The target is a bacterial Holliday junction resolvase.

Target sequence: MGKMQRDKGARGERQLAEKLSKLLGVEAYRSCQYAGKEGAGDVLGVPGIHVESKYTERLNLYAAMDQAEEDCGKEIPVVFHRKNLRQWVAIVNLDQLVELARAIVEIVDD

Starting antibody, numbered sequentially along each chain: VH: EVQLQQSGTVLARPGASVKMSCEASGYKVRRHIIHWVKQRPGQGLEWIGAILILSGKTSYIQKFKGKAKLTAVTSTTSVYMELSSLTNEDSAVYYCTLLEKGTGKAYWGQGTLVTVSA VL: EIVLTQSPVTLSVTPGDSVSLSCRASRDVDDSVHWFQQTSHESPRLLIKYASTLASGIPSRFSGSGSGTDFTLSINSVETEDFGMYFCQQREYLPLTFGGGTKLEIK

Predicted starting complex, target first:
């Protein structure tokens, strides 16, 4: 069911981009696959944060984090995960929690 | 209200480089993306690329990679585009624009005319 | 990169005619197509957002429809100020892309 999983992942990316845009007041966009390698981040436009989107019933958590870290460059790698009937969760390396908090504050600060 | 103020007309020779500016002002503009659009006389609109003001992260369409370079100064919310190795094909009006995804509102600068001639 | 193909390239009409302009995306962009009007040397003006939502201040003679890959801008009873260029833009994916434009001109 590769097509079904890819379609679900694509719908997840659209949903995540919408939620992040609303939550943070930014313009978050889905990444075009031909615009770069698969590892260019699944959702672009969140300053300082490399977004990796995983909408799947079974997450290989550390493989997903390894991919995000490999692709993030100077940004903070964050994996956003959802499965059916659950809310999105954000997964970040513990050593970067404070850095992530500061990045979020800088985006939303009044 | 968001406003985008662009720098003035540029006259340049082939092979030169030019740098133009887009100064953004308004409520919480620092967290937004500035997009750049090219329009040659009597022609359509071409998206060049975009820059996140707060982080300086850029994205370009393939045609403009190596041609255009975007930079930002977060403290003044100013964005710059440098065009290199100019040819006659680079003669155009260049717009900066801010597109609010949630509201669908679009804000456009007034445009910068670049004329490349021998 | 997502290609948007607009047709026709040029549309010649008399004021009062009703017209439809087409925009076809090279792949599914959901409803993330906007339509812009450019009737002078000024910056483009947003007409339709998200395929079908009329932008603020735009006359109700403009409307939009479509989703996925096929999108239409309709003008009911063209007025003299409507002549000019019309562009579609997809905003689902970076890089953003525009269609090549449709010129609406007086017959």
């Amino acid at each position: 069911m590769g097509k079904m999983q890819r379609d679900k992942g694509a719908r997840g990316e659209r949903q995540l981009a919408e939620k992040l845009s609303k939550l943070l007041g930014v313009e978050a966009y889905r990444s075009c696959q031909y615009a770069g390698k698969e590892g260019a981040g699944d959702v672009l436009g969140v300053p300082g944060i490399h977004v990796e989107s995983k909408y799947t019933e079974r997450l290989n958590l550390y493989a997903a984090m390894d991919q995000a870290e490999e692709d993030c460059g100077k940004e903070i790698p964050v994996v956003f995960h959802r499965k059916n009937l659950r809310q999105w969760v954000a997964i970040v390396n513990l050593d970067q929690l404070v850095e992530l908090a500061r990045a979020i504050v800088e985006i939303v600060d009044d | 209200e968001v406003q985008l103020q662009q720098s003035g007309t540029v006259l340049a020779r082939p092979g030169a480089s030019v740098k133009m500016s887009c100064e953004a002002s308004g409520y919480k503009v620092r967290r937004h993306i500035i997009h750049w659009v090219k329009q040659r006389p009597g022609q359509g609109l071409e998206w060049i690329g975009a820059i996140l003001i707060l982080s300086g992260k850029t994205s370009y369409i393939q045609k403009f990679k190596g041609k255009a370079k975007l930079t930002a100064v977060t403290s003044t919310t100013s964005v710059y585009m440098e065009l290199s190795s100019l040819t006659n094909e680079d003669s155009a009006v260049y717009y900066c624009t801010l597109l609010e995804k949630g509201t669908g509102k679009a804000y456009w600068g007034q445009g910068t005319l670049v004329t490349v001639s021998a | 990169e997502i290609v948007l193909t607009q047709s026709p390239v040029t549309l010649s009409v008399t004021p009062g005619d009703s017209v439809s302009l087409s925009c076809r995306a090279s792949r599914d962009v959901d409803d993330s197509v906007h339509w812009f009007q450019q009737t002078s040397h000024e910056s483009p003006r947003l007409l339709i957002k998200y395929a079908s939502t009329l932008a603020s201040g735009i006359p109700s003679r403009f409307s939009g429809s479509g989703s996925g890959t096929d999108f239409t801008l309709s003008i009911n009873s063209v007025e003299t100020e409507d002549f000019g260029m019309y562009f579609c833009q997809q905003r689902e994916y970076l890089p953003l892309t525009f269609g090549g434009g449709t010129k609406l001109e007086i017959k």

Nothing here was measured: all structures and outcomes are computed predictions.

## Heavy 32 and 54, light 93

What happens with heavy H32Y, heavy L54E and light Y93F, where H32 grazes target G25 and E27, L54 rests on target P47, E106 and I107, and Y93 lies along target R30, S31 and C32, hydrogen bonding to R30?

The mutant scores far below the parent, here the starting antibody. The model cannot place it confidently. Putting a carboxylate near target E106 and removing the tyrosine hydroxyl are both plausible costs.

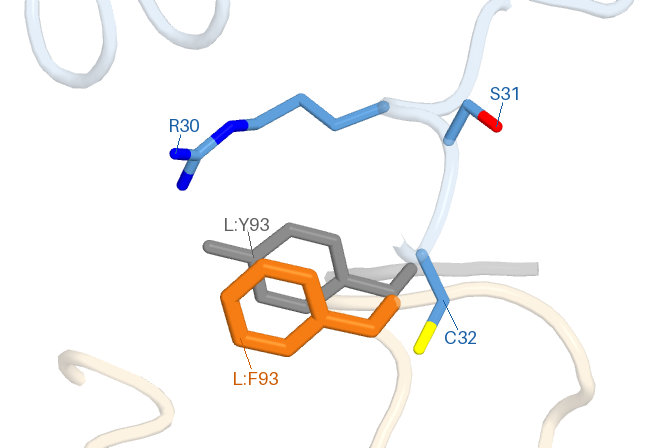
Light Y93F, overlaid on the parent's pose by target R30, S31 and C32, with the old side chain gray, the new one orange and target residues blue. Only one of the repeated predictions is pictured each time, with dashes for its possible hydrogen bonds; only those that persist from model to model count as bonds in the text.

## Light 95

How does light P95F fare, given that the proline only brushes target C32?

It is more likely to bind, by the model, and becomes the parent. The ring packs against C32 and light R91 reaches target Y29, which may offset a lost salt bridge and backbone hydrogen bond elsewhere.

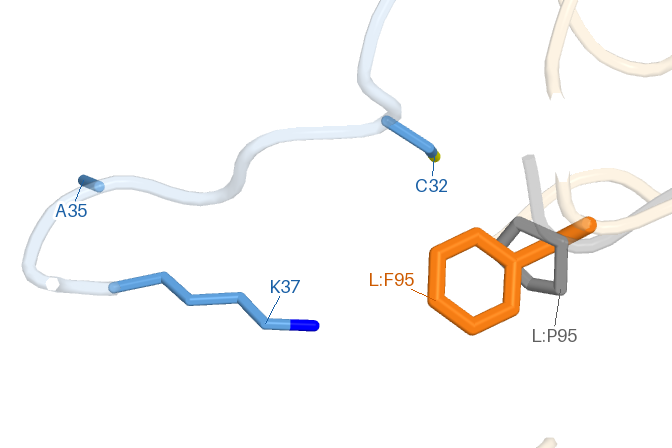
Light P95F near target C32, A35 and K37.

## Heavy 32 and 33, light 96

What about heavy H32R, heavy I33Y and light L96F, where H32 hydrogen bonds to target E27, I33 lies against target E27 and Y29, and L96 has no lasting contact?

These edits are expected to enhance affinity, and all are kept. Heavy R32 forms a salt bridge with E27, both new rings meet Y29, and heavy Y33 hydrogen bonds to the backbone of target G45. Charge pairing and aromatic packing could each contribute.

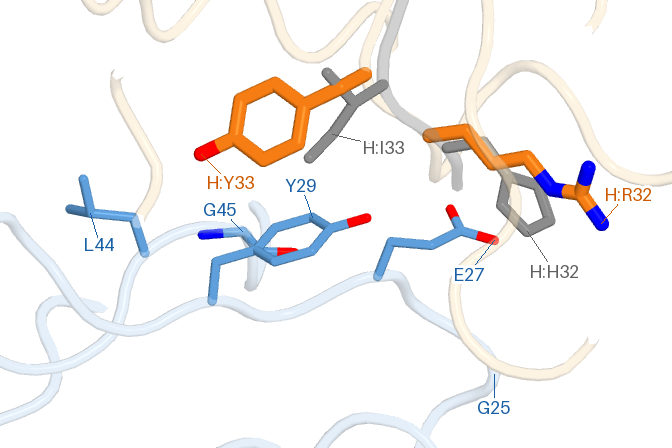
Heavy I33Y and H32R with target G25, E27, Y29, L44 and G45.

## Heavy 28, light 94

What follows from heavy K28R and light L94Y, when K28 holds target D110 and L94 sits against target Y29 and L44, its backbone bonded to target R30?

The pair scores far below the parent. Heavy R28 turns to the backbone of target V108. Light Y94 keeps leucine's contacts, but heavy R32 and Y33 lose packing on target E27 and Y29, so crowding by the larger ring is one possibility.

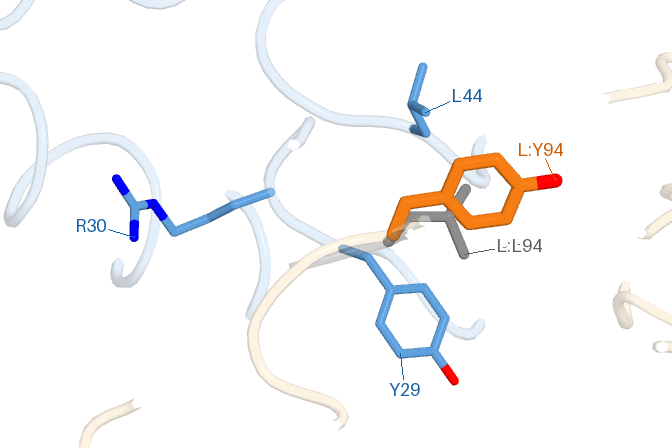
Light L94Y beside target Y29, R30 and L44.

## Light 27 and 91

Do light R27K and R91S matter, when R27 merely skims target C32 and Q33, and R91 skims target Y29?

Together they are expected to reduce affinity. Light K27 makes no stable contact and light S91 stays marginal, so the contacts do not explain the drop.

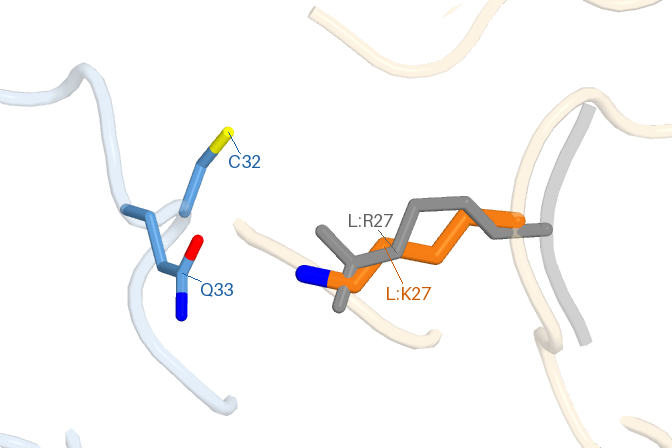
Light R27K near target C32 and Q33.

## Heavy 33, light 95

What comes of heavy Y33W and light F95P, with Y33 against target Y29 and G45, and F95 against target C32?

This mutant scores above the parent and replaces it. Heavy W33 spans target E27, Y29, L44 and G45 and hydrogen bonds with E27, while heavy K101 gains bonds to target E18, S21 and E27. The restored proline hardly reaches C32 and heavy R32 loses its salt bridge. The broad indole is the likelier source of the gain, though it is not tested separately.

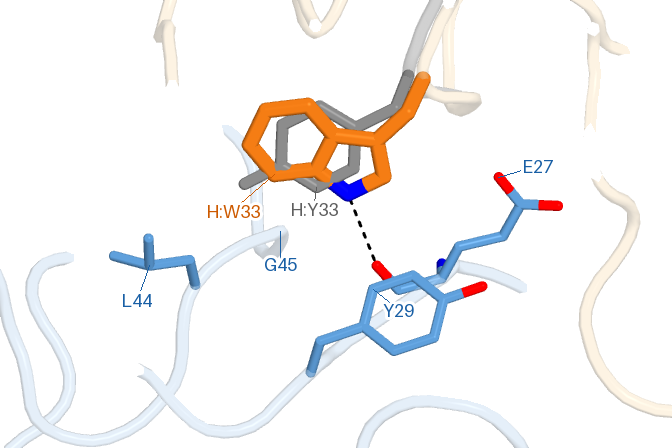
Heavy Y33W among target E27, Y29, L44 and G45.

## Light 95 again

What does light P95V do to the proline's glancing contact with target C32?

The mutant scores level with the parent, which stays. Valine is just as peripheral, suggesting that proline is not essential here.

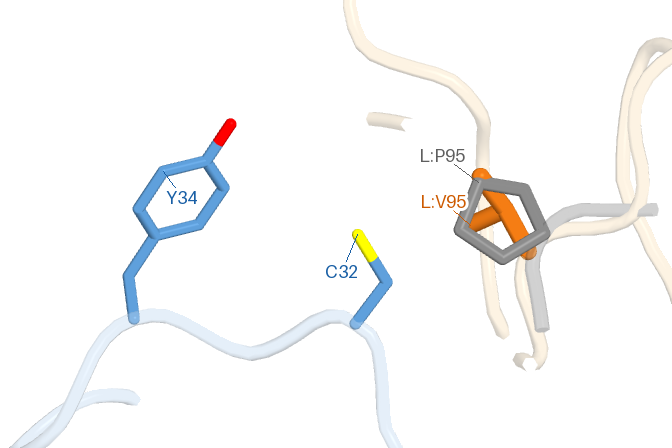
Light P95V near target C32 and Y34.

## Heavy 33

How does heavy W33D fare, replacing the ring that covers target E27, Y29, L44 and G45?

It is far less likely to bind, by the model, and no reliable pose emerges. Aspartate probably leaves a largely nonpolar patch uncovered while bringing negative charge close to E27.

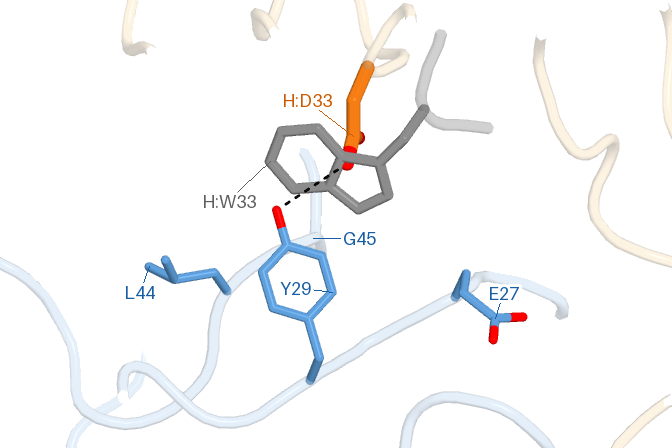
Heavy W33D with target E27, Y29, L44 and G45.

## Heavy 28

What about heavy K28Y, where lysine leans on target D110 and hydrogen bonds to its backbone?

Expected affinity is about unchanged, and lysine stays. Tyrosine still rests on D110, so neither the charge nor that hydrogen bond appears necessary.

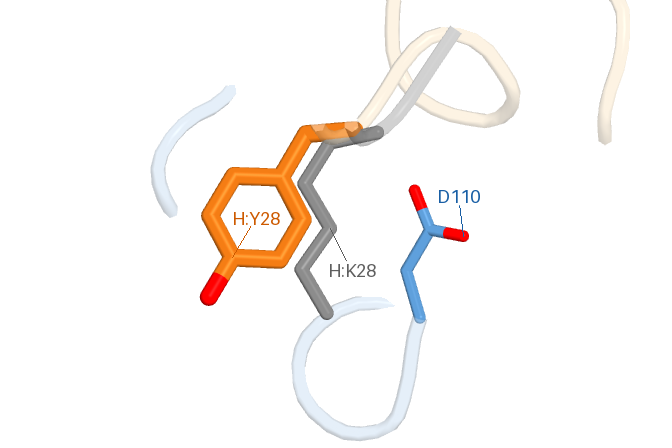
Heavy K28Y beside target D110.

## Light 94

What does light L94I change, where leucine contacts target Y29 and L44 and makes backbone bonds with target R30 and C32?

It scores about the same as the parent and is not adopted. Isoleucine keeps all these contacts, as might be expected of a similarly sized aliphatic side chain.

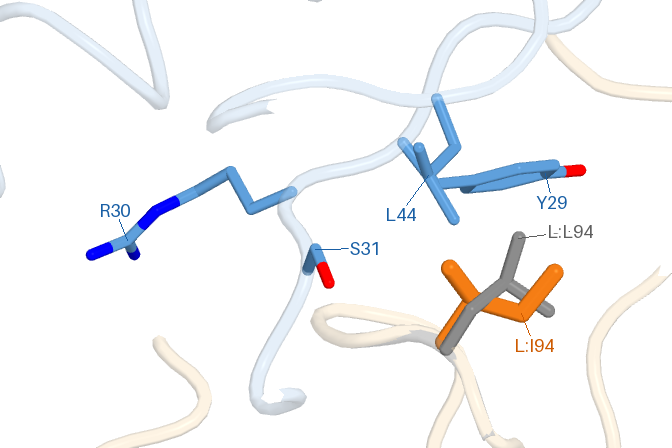
Light L94I by target Y29, R30, S31 and L44.

## Heavy 30 and 55, light 94

What if light L94I, at that same site, joins heavy R30I and S55I, where R30 forms a salt bridge with target D110 and S55 touches target P47?

A large reduction in affinity is expected. Heavy I30 loses D110, heavy I55 stays on P47, and heavy K28 and R31 lose hydrogen bonds to the target backbone. Since L94I alone is neutral, suspicion falls on the heavy edits, whose branched side chains may distort their loops.

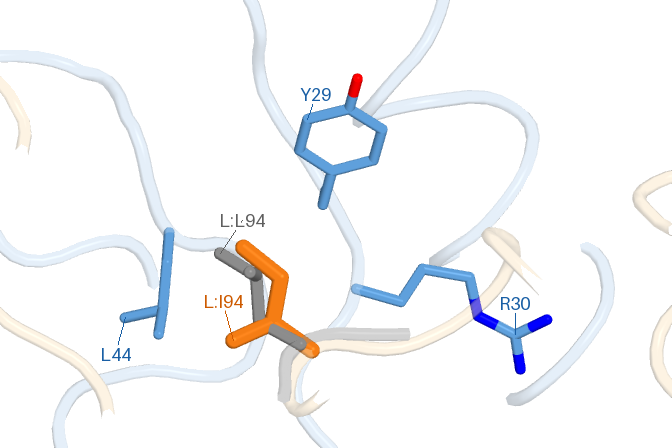
Light L94I with target Y29, R30 and L44.

## Heavy 52, light 96

How do heavy L52D and light F96L fare, with L52 lying on target G45 and P47, and F96 on target Y29?

The mutant falls far below the parent in score, and its pose is uncertain. Earlier designs dock with light L96, so a charge on the nonpolar G45 and P47 surface is the stronger suspect.

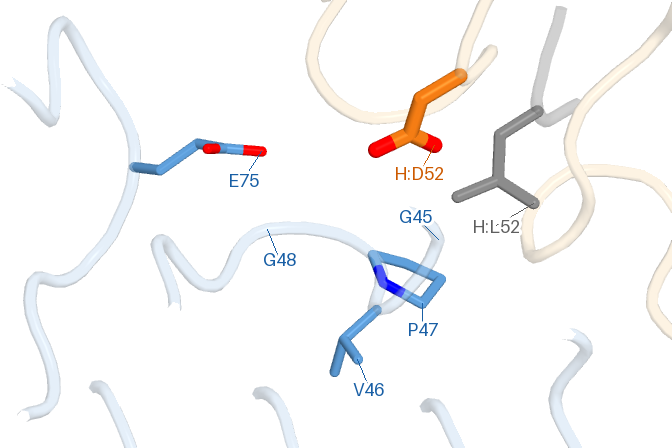
Heavy L52D near target G45, V46, P47, G48 and E75.

## Light 27 and 94

What about light R27L with L94I, where R27 grazes target C32 and L94 meets target Y29, R30, C32 and L44?

By the model, binding is about as likely as before, and the parent stands. Light L27 has no persistent contact, light I94 retains leucine's, and heavy K101 loses its salt bridge to target E18. Light 27 seems not to need a charge.

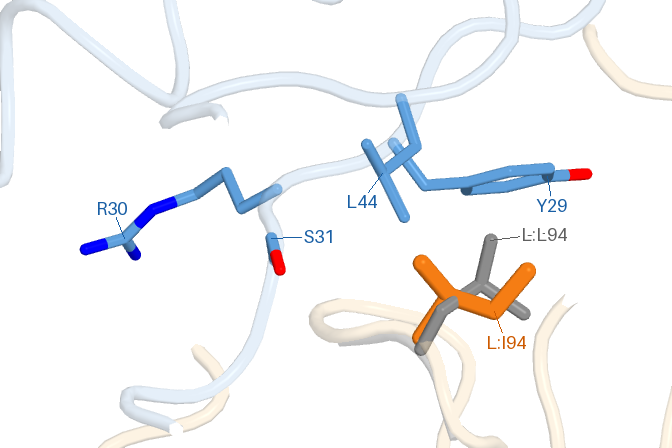
Light L94I alongside target Y29, R30, S31 and L44.

## Heavy 99, light 30

What results from heavy L99R and light D30E, when L99 brushes target E27 and Y29, and D30 pairs with target R14?

The mutant scores below the parent. Light E30 keeps the salt bridge and heavy R99 remains marginal, but heavy K101 loses packing on target S21 and a bond to target E27. The arginine may unsettle its own loop, though either edit could be responsible.

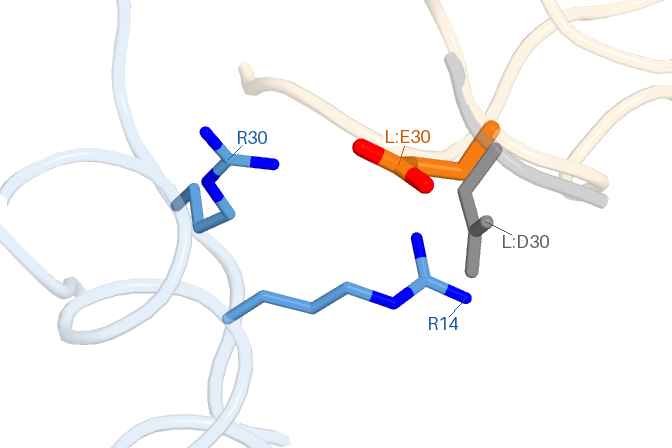
Light D30E with target R14 and R30.

## Heavy 30 and 99

How do heavy R30L and L99Y compare, given R30's salt bridge to target D110 and L99's faint contact with target E27 and Y29?

Little change in affinity is expected, so neither is kept. Both new residues scarcely reach the target. Heavy R32 regains its salt bridge to E27, while heavy W33 and K101 lose some polar contacts. The D110 salt bridge looks dispensable, at least in this combination.

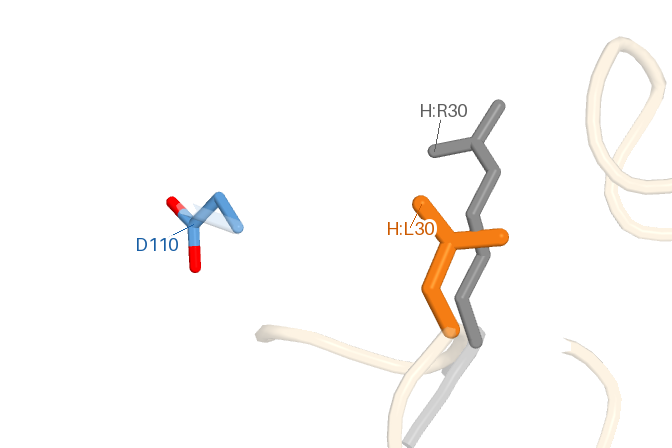
Heavy R30L near target D110.

## Heavy 31, light 30 and 91

What happens with heavy R31Y, light D30Q and light R91M, where R31 bonds to the backbone of target L24, G25 and I107, D30 pairs with target R14, and R91 grazes target Y29?

Binding is much less likely, by the model. Heavy Y31 moves to target E106 and I107, light Q30 touches R14 without a salt bridge, and light M91 stays peripheral. Tyrosine cannot reach several backbone carbonyls as arginine can, but the lost charge pair may also matter.

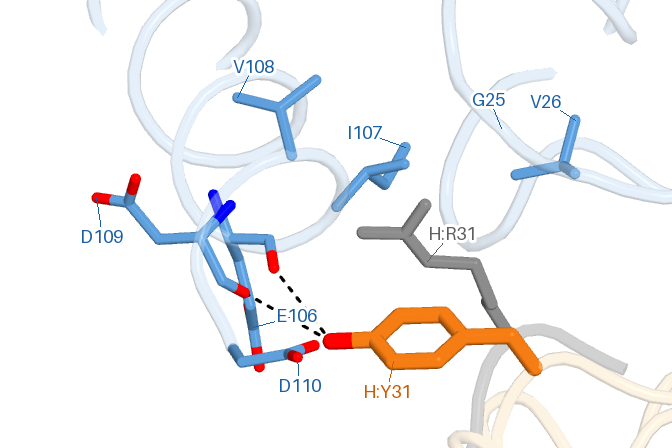
Heavy R31Y among target G25, V26 and E106 to D110.

## Heavy 54, light 95

What do heavy L54S and light P95D do, with L54 against target P47, E106 and I107, and P95 just reaching target C32?

They score below the parent. Heavy S54 keeps only a trace of contact with P47, while light D95 remains marginal and light L94 loses its backbone bond to C32. Lost hydrophobic packing is a reasonable explanation, although the aspartate may contribute.

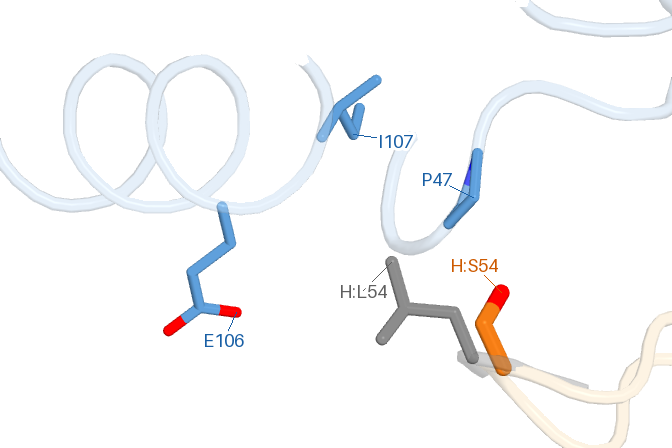
Heavy L54S with target P47, E106 and I107.

## What does this target want from a binder?

The best design carries heavy H32R, heavy I33W and light L96F. It scores far above the starting antibody, with a confidently modelled interface.

Its sequence: VH: EVQLQQSGTVLARPGASVKMSCEASGYKVRRRWIHWVKQRPGQGLEWIGAILILSGKTSYIQKFKGKAKLTAVTSTTSVYMELSSLTNEDSAVYYCTLLEKGTGKAYWGQGTLVTVSA VL: EIVLTQSPVTLSVTPGDSVSLSCRASRDVDDSVHWFQQTSHESPRLLIKYASTLASGIPSRFSGSGSGTDFTLSINSVETEDFGMYFCQQREYLPFTFGGGTKLEIK

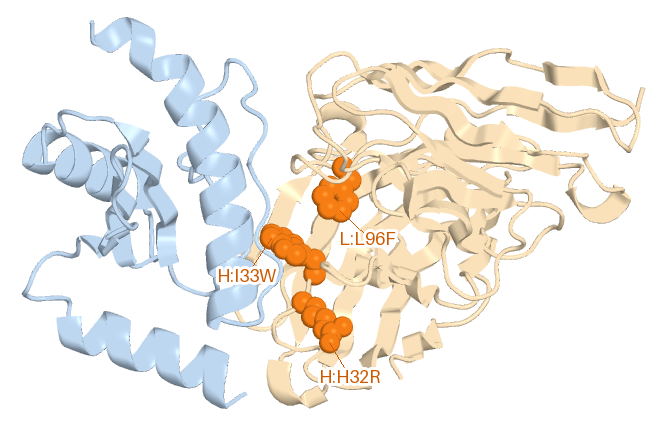
The final complex, target pale blue and antibody pale orange, with side chains that differ from the start as orange spheres.

The predictions favor nonpolar cover around target Y29, L44, G45 and P47. The clearest need is a large aromatic at heavy 33, supported by phenylalanine at light 96, leucine or isoleucine at light 94, and leucines at heavy 52 and 54.

Around that core, the favored design places heavy R31 on the target backbone, heavy R32 and K101 by target E27, light D30 and E92 opposite target R14, and light Y93 on target R30. These roles are less certain, since none is tested alone. Heavy 28 and 30 and light 27 and 95 tolerate some substitutions.

The predictions argue against an acid at heavy 33 and, from combined edits only, against acids at heavy 52 or 54, shrinking heavy 54, tyrosine at heavy 31 or light 94, and isoleucines at both heavy 30 and 55.